# Fitting an antibody to a FeoA-like protein

How does an antibody grip a surface where an exposed phenylalanine and a few small nonpolar residues lie among arginines? It has to cover the oily parts while leaving each charge with water or a polar partner. That is the problem posed by this site on a ferrous iron transporter FeoA-like domain-containing protein from Actinomycetaceae. All structures and binding effects here are model predictions, not experimental findings.

Target: MLLSQCPKRVRAKVAELDISEENLLRLHELGLRPGVNLHVVNRAAFGGVVVNIDGARVAVDRRSAHHINVEVIK

Starting antibody Fv: VH: EVTLKESGPALVKPTQTLTLTCTFSGFSLSSDDISVGWIRQPPGKALEWLANIFWQDHKDYNPSLKNRLTISKDTSKNQVVLTMTNMDPVDTATYYCARIDSSPMYVWGQGTMVTVSS VL: DIQMTQSPSSLSASVGDRVTITCLASEDIQKYLAWYQQKPGKAPKLLIYAASTLQSGVPSRFSGSGSGTDYTLTISSLQPEDFATYYCQQSFIAPPTFGGGTKVEIK

Predicted starting complex, target first:
Amino acid sequence: MLLSQCPKRVRAKVAELDISEENLLRLHELGLRPGVNLHVVNRAAFGGVVVNIDGARVAVDRRSAHHINVEVIK
Amino acid sequence: EVTLKESGPALVKPTQTLTLTCTFSGFSLSSDDISVGWIRQPPGKALEWLANIFWQDHKDYNPSLKNRLTISKDTSKNQVVLTMTNMDPVDTATYYCARIDSSPMYVWGQGTMVTVSS
Amino acid sequence: DIQMTQSPSSLSASVGDRVTITCLASEDIQKYLAWYQQKPGKAPKLLIYAASTLQSGVPSRFSGSGSGTDYTLTISSLQPEDFATYYCQQSFIAPPTFGGGTKVEIK
Repeated sequence: MLLSQCPKRVRAKVAELDISEENLLRLHELGLRPGVNLHVVNRAAFGGVVVNIDGARVAVDRRSAHHINVEVIK
Repeated sequence: EVTLKESGPALVKPTQTLTLTCTFSGFSLSSDDISVGWIRQPPGKALEWLANIFWQDHKDYNPSLKNRLTISKDTSKNQVVLTMTNMDPVDTATYYCARIDSSPMYVWGQGTMVTVSS
Repeated sequence: DIQMTQSPSSLSASVGDRVTITCLASEDIQKYLAWYQQKPGKAPKLLIYAASTLQSGVPSRFSGSGSGTDYTLTISSLQPEDFATYYCQQSFIAPPTFGGGTKVEIK
């Protein structure tokens, strides 16, 4: 499923990111990489998502969240 | 040049439903990644966010008002519509629509004053 | 919800003064903060986003700073046209929330 569609408090693994090189580098630096576990903490104020990755909160913009595939775990 | 203009009734009686329309010029609502929000401001008080509608009809509502609010778009008329049910005198405010892109609310309409009284 | 506390609620200053307005968030908003200027009878105008980035066309006498929960708008040399109310807004976690405003009056 897309990260933009992932419900709050659902644990998921990052599968594929189909986003621009600029945004890909930024999100990778923040720990959002293929194979990483996350859960959705809340919606961001302007349509994105806030995720928890290993205790850190990362805001993902709406466009990127629409192009990031995640696989629900458990 | 992008402009937004709010329209709707200036006076609404308590319990009635308010319908506000935001009309755009200078862009199309069918364009990729165009988002619109509604904000209100009671006289002499702070700004309060009401609702957003995003690309592909994803919608967010102010949680304290979500049972009273509906936001939709009409691409044939280049409009976004906000409906608020069960109006009360405390809902008297100026209502703004605003475009949301890479910046928060960088283009605002002029606002429309709505008074709720018997 | 994230509460935004602005201070002061109002101030009076002279043309040429340095003016500082503060905004305190109830939790870390990671610089997802905007500043708006609103003149009487007009819609708000975006001044600063991402805590410190000036919107296009905004005079350089306006600046923003801060991180975590503490944010500041500074007007380095107040001008007559800066008489307005200023609002902060967080955009980190929904719902987006505004501060209570700071009214700047010119002596």

HC and LC mark the binder's heavy and light chains, and residues without a chain label belong to the target. Numbering is sequential along each chain and follows no antibody scheme. Each mutant is made from, and compared with, the best design so far, called the incumbent.

Mutant 1. Does LC F92Y, at a CDR-L3 ring resting against V50 and A59, make the antibody bind better? Result: No, it is predicted to bind worse. The mutant cannot be placed reliably on the target. The added hydroxyl may be awkward to bury on this nonpolar patch.

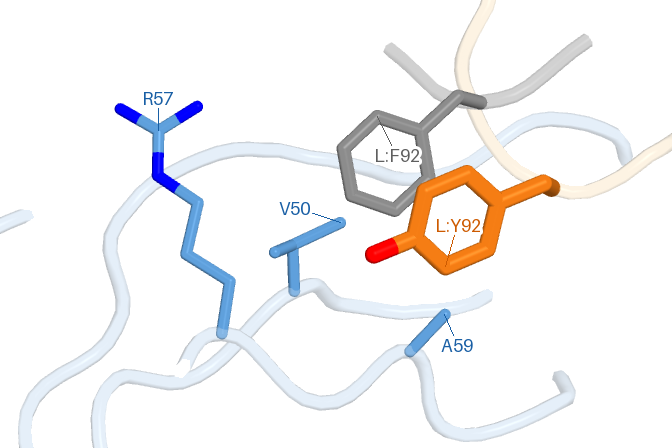
LC F92Y near V50, R57 and A59, with the old side chain gray, the new one orange and target residues blue. In every panel, a dashed line is a polar contact in that particular model; some don't hold up in repeat predictions, and the text doesn't count them.

Mutant 2. In CDR-L3, LC P96 lies against A45 and F46. Does the LC P96I variant enhance binding? Result: No, it reduces predicted binding. Its contacts are uncertain, but proline's compact ring may hold a loop shape that isoleucine cannot.

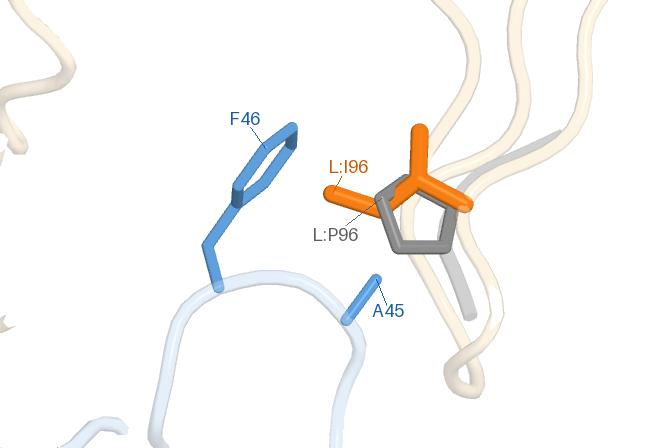
LC P96I near A45 and F46, with the mutant laid onto the earlier pose.

Mutant 3. If the binder carried HC D32N, at a CDR-H1 aspartate that only grazes R63, would binding get stronger? Result: No, it is expected to stay about the same, so the incumbent stays. The asparagine has no lasting target contact. HC N52 gains a hydrogen bond to the A45 backbone, while LC P96 loses touch with F46. This peripheral charge seems to contribute little.

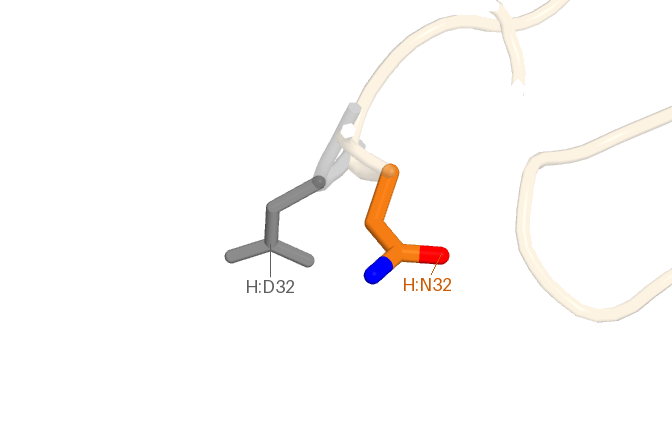
HC D32N, with the old binder laid onto the new pose and no target residue close enough to draw.

Mutant 4. LC S91 in CDR-L3 touches F46, and LC P96 touches A45 and F46. Do LC S91W and LC P96Q together improve binding? Result: No, modelled binding is worse. No dependable bound structure emerges. Tryptophan may crowd F46, or glutamine may disturb the loop, but their effects cannot be separated.

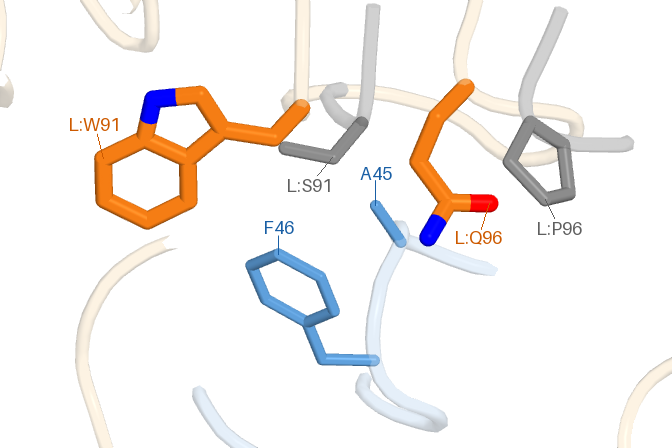
LC S91W and LC P96Q near A45 and F46.

Mutant 5. Does LC I93N, replacing a CDR-L3 isoleucine that leans on N42, enhance binding? Result: No, it lowers computed binding. The mutant's position is unresolved. Although two asparagines can hydrogen-bond, nonpolar packing may be worth more here.

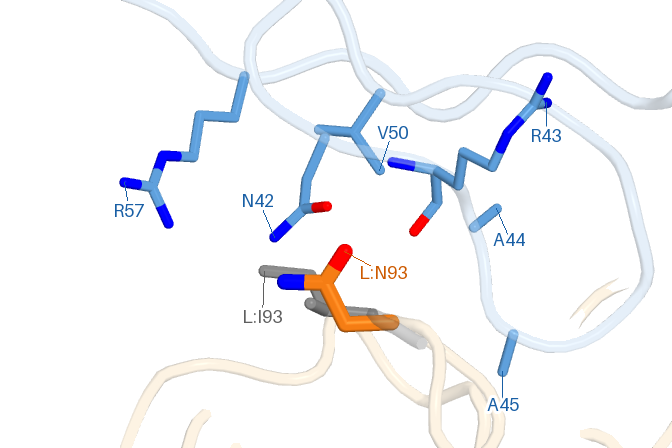
LC I93N laid onto the earlier pose, near N42, R43, A44, A45, V50 and R57.

Mutant 6. LC A94 in CDR-L3 sits against R43, and their backbones share a hydrogen bond. Would LC A94D strengthen binding? Result: No, binding is predicted to weaken. Aspartate could in principle pair with arginine, but no trustworthy complex shows that happening. The larger side chain may hinder the backbones' close approach.

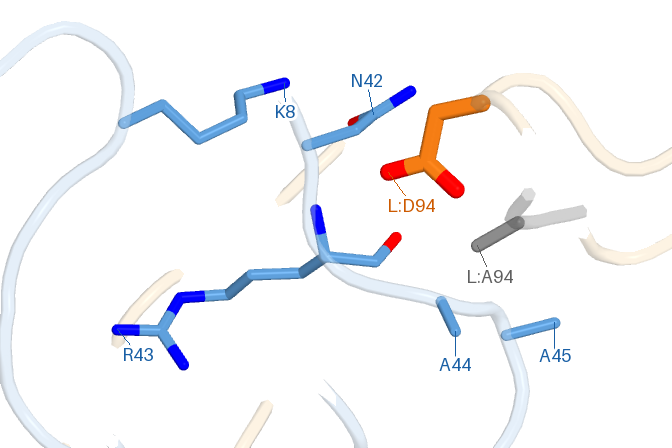
LC A94D near K8, N42, R43, A44 and A45.

Mutant 7. LC F92 covers V50 and A59, while LC A94 meets R43. Does combining LC F92L with LC A94T make a better binder? Result: No, predicted binding falls. The new contacts are unclear. Losing the flat ring, adding a branch beside the backbone, or both could be responsible.

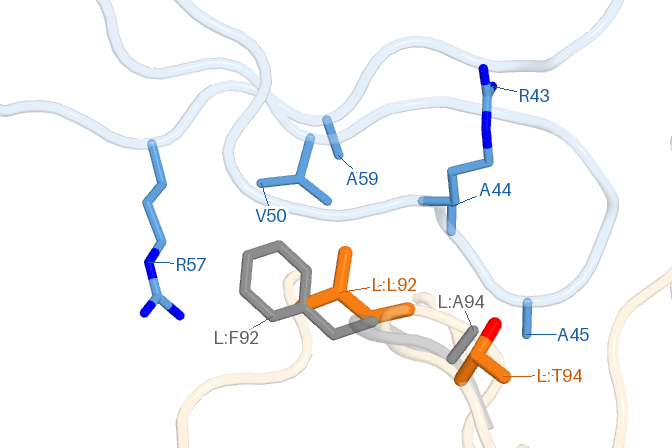
LC F92L and LC A94T near R43, A44, A45, V50, R57 and A59.

Mutant 8. HC D33 in CDR-H1 lies against R63 and forms a salt bridge with it. Does HC D33W enhance binding? Result: No, computed binding is essentially unaltered, and the swap is dropped. Tryptophan still contacts R63, and HC D32 now reaches H66. Such packing may offset the lost salt bridge.

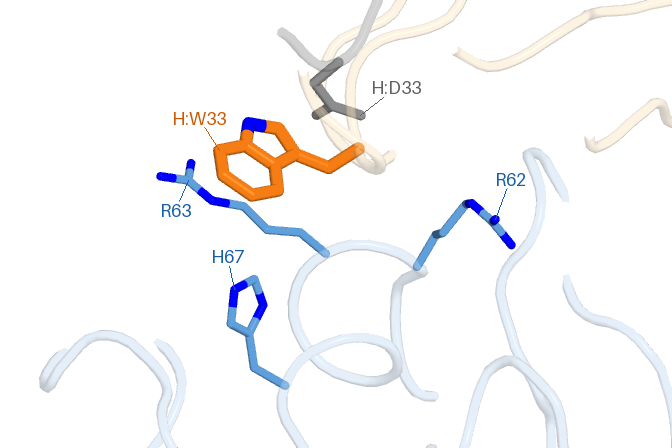
HC D33W near R62, R63 and H67.

Mutant 9. If the binder carried LC A94N, at the alanine whose backbone pairs with R43, would binding get stronger? Result: No, it is expected to weaken. The bound arrangement is uncertain. Asparagine is neutral, so negative charge alone probably does not explain the aspartate result.

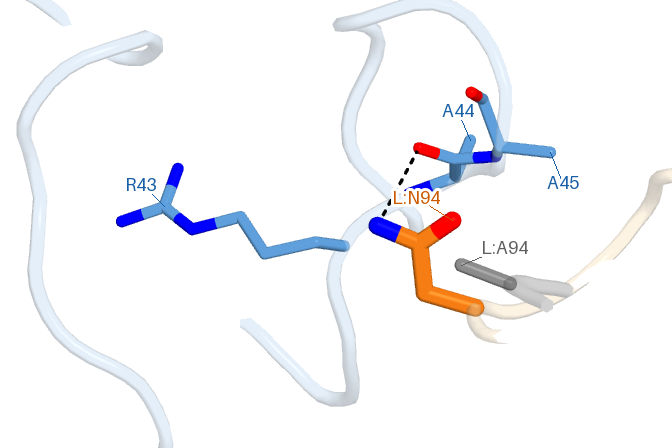
LC A94N near R43, A44 and A45.

Mutant 10. Does HC I100M, at a CDR-H3 residue touching F46, improve binding? Result: No, the mutant is predicted to bind worse. It finds no convincing placement. Both side chains are nonpolar, so isoleucine's stiffer, branched shape may be what matters.

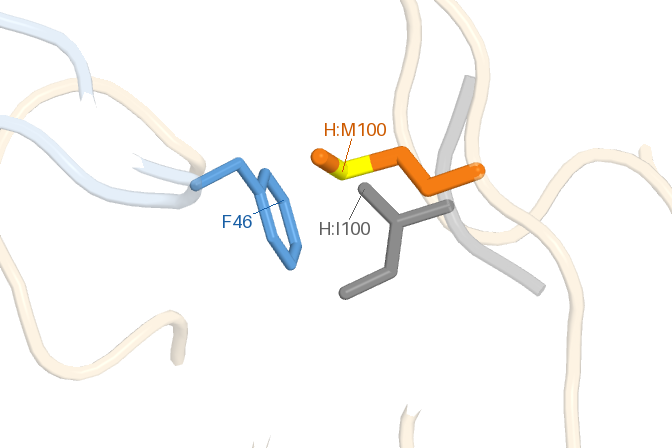
HC I100M near F46.

Mutant 11. Does LC A94K, again replacing the alanine against R43, enhance binding? Result: No, it reduces modelled binding. Its contacts cannot be read reliably. Acidic, neutral and basic replacements all lose, suggesting that this position suits something small and nonpolar.

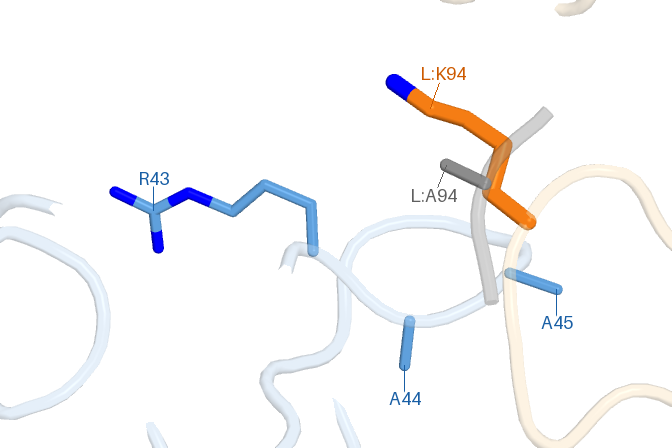
LC A94K near R43, A44 and A45.

Mutant 12. HC F54 in CDR-H2 contacts F46, G47 and R62, and LC F92 covers V50 and A59. Would HC F54N with LC F92Y strengthen binding? Result: No, predicted binding weakens. The complex is poorly defined. Removing a ring beside F46 could be costly, but LC F92Y loses by itself, so the effect of HC F54N is unknown.

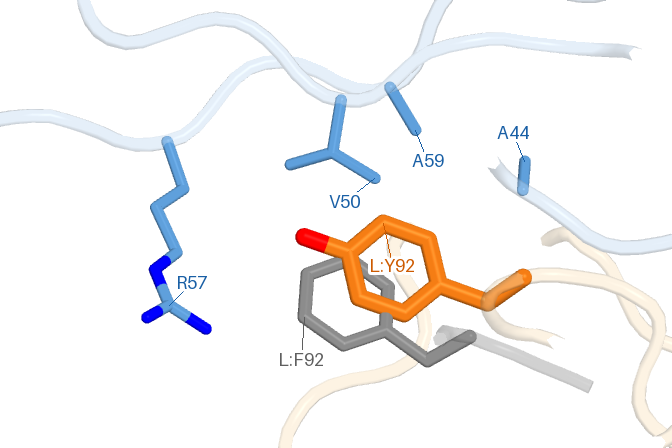
LC F92Y near A44, V50, R57 and A59.

Mutant 13. Does HC S102D, at a CDR-H3 serine without a persistent target contact, make the antibody bind better? Result: Yes, predicted binding goes up, and this mutant becomes the incumbent. The aspartate touches D61, bringing like charges together, and HC N52 gains a hydrogen bond to the A45 backbone. Nearby R62 and R63 might offset the repulsion, but the contacts do not clearly explain the gain.

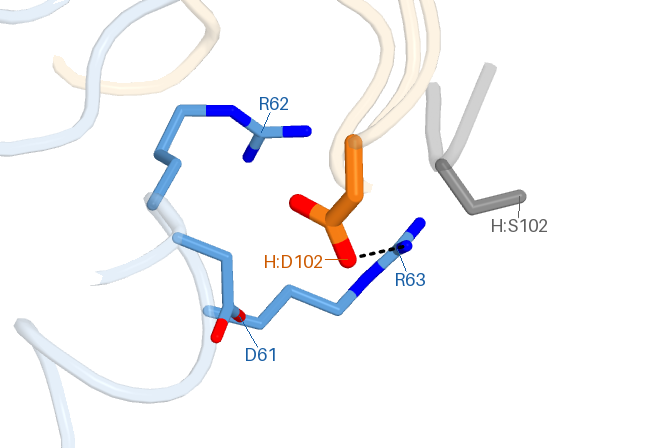
HC S102D near D61, R62 and R63, with the old binder laid onto the new pose.

Mutant 14. In the incumbent's CDR-H3, HC P104 rests on F46. Does HC P104K enhance binding? Result: Yes, it greatly enhances computed binding and is carried forward. Lysine only skims F46, HC I100 loses its F46 contact, and the HC N52 hydrogen bond disappears. These losses do not explain the improvement, though removing proline may let the loop adopt a more suitable shape.

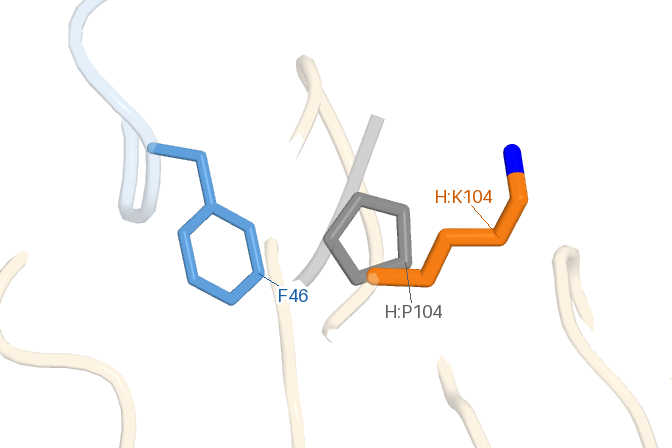
HC P104K near F46.

Mutant 15. LC F92 now contacts V50, R57 and A59, and its backbone hydrogen-bonds to that of A45. Would LC F92T make binding stronger? Result: No, it is predicted to weaken sharply. No reliable complex is obtained. Threonine is probably too small and polar to cover the surface that the ring spans.

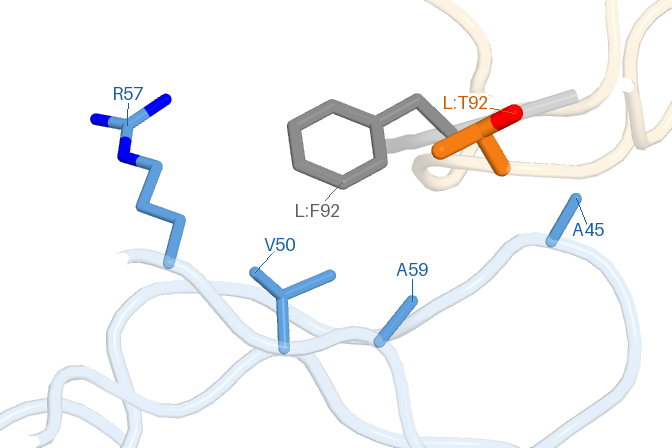
LC F92T near A45, V50, R57 and A59.

Mutant 16. HC S103 in CDR-H3 just brushes F46, while LC S91 sits against it. Do HC S103Y and LC S91T together improve binding? Result: Yes, modelled binding rises, and both swaps join the incumbent. The tyrosine also only brushes F46, the threonine keeps the serine's contact, and LC P96 loses touch with A45. Threonine's extra methyl may improve the fit, but neither swap can be credited alone.

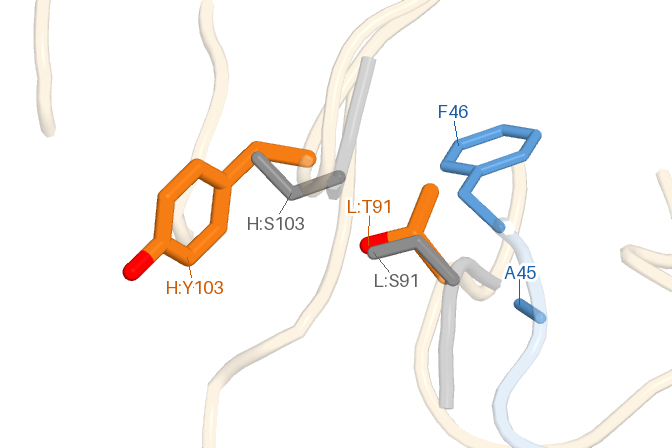
LC S91T and HC S103Y near A45 and F46.

Mutant 17. LC D28 in CDR-L1 hydrogen-bonds to R57 through its backbone. Does LC D28W enhance binding? Result: No, it greatly reduces predicted binding. The hydrogen bond survives, so that contact does not explain the drop. Aspartate may offer longer-range attraction to R57 or support the loop's shape.

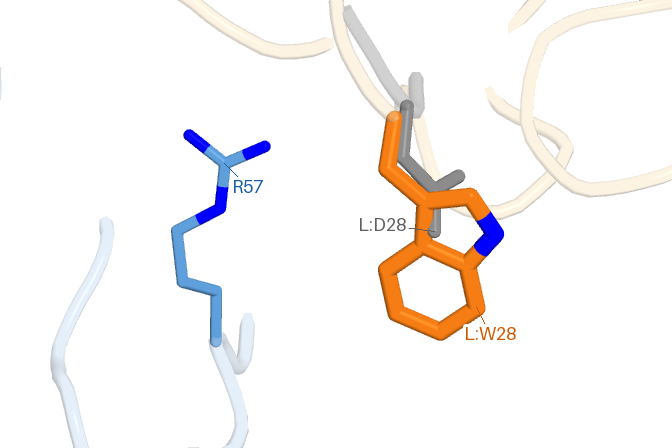
LC D28W near R57.

The best design overall is mutant 16, which carries HC S102D, HC S103Y, HC P104K and LC S91T. It is predicted to bind far better than the start, with moderate confidence in the modelled interface.

Final design: VH: EVTLKESGPALVKPTQTLTLTCTFSGFSLSSDDISVGWIRQPPGKALEWLANIFWQDHKDYNPSLKNRLTISKDTSKNQVVLTMTNMDPVDTATYYCARIDDYKMYVWGQGTMVTVSS VL: DIQMTQSPSSLSASVGDRVTITCLASEDIQKYLAWYQQKPGKAPKLLIYAASTLQSGVPSRFSGSGSGTDYTLTISSLQPEDFATYYCQQTFIAPPTFGGGTKVEIK

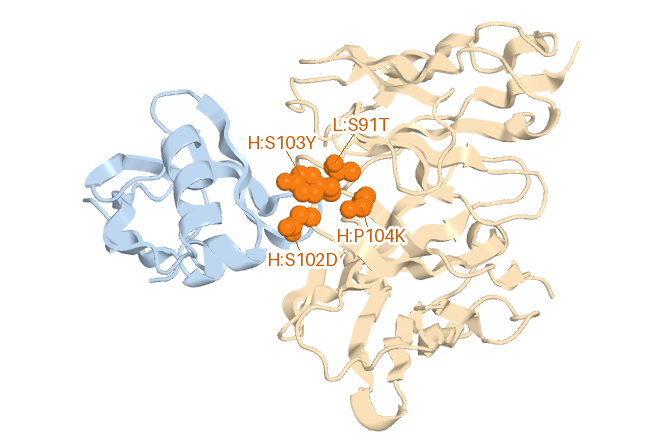
The final complex, with the target pale blue, the binder pale orange and side chains that differ from the start as orange spheres.

What does this target want from a binder? The predictions favor surrounding F46 with largely nonpolar surfaces, supplied by HC F54, HC M105, LC T91 and LC P96. Along CDR-L3, they favor phenylalanine at LC 92 across V50, R57 and A59, isoleucine at LC 93 against N42, and a small alanine at LC 94, where the backbone pairs with R43.

Around this core, the modelled complex matches arginines with acids: HC D33 with R63, HC D60 with R43 and LC E27 with R57. The first of these pairs can be traded for tryptophan packing with little predicted change. HC W55 covers R62, R63 and H66 on the target's helix, and HC Q56 hydrogen-bonds to H66. In CDR-H3, the predictions favor aspartate at HC 102 and especially lysine over proline at HC 104, though direct contacts explain neither. HC Y103 and LC T91 are supported only as a pair.

The predictions argue against larger polar residues at LC 94, tyrosine or threonine at LC 92, asparagine at LC 93, isoleucine at LC 96, methionine at HC 100 and tryptophan at LC 28.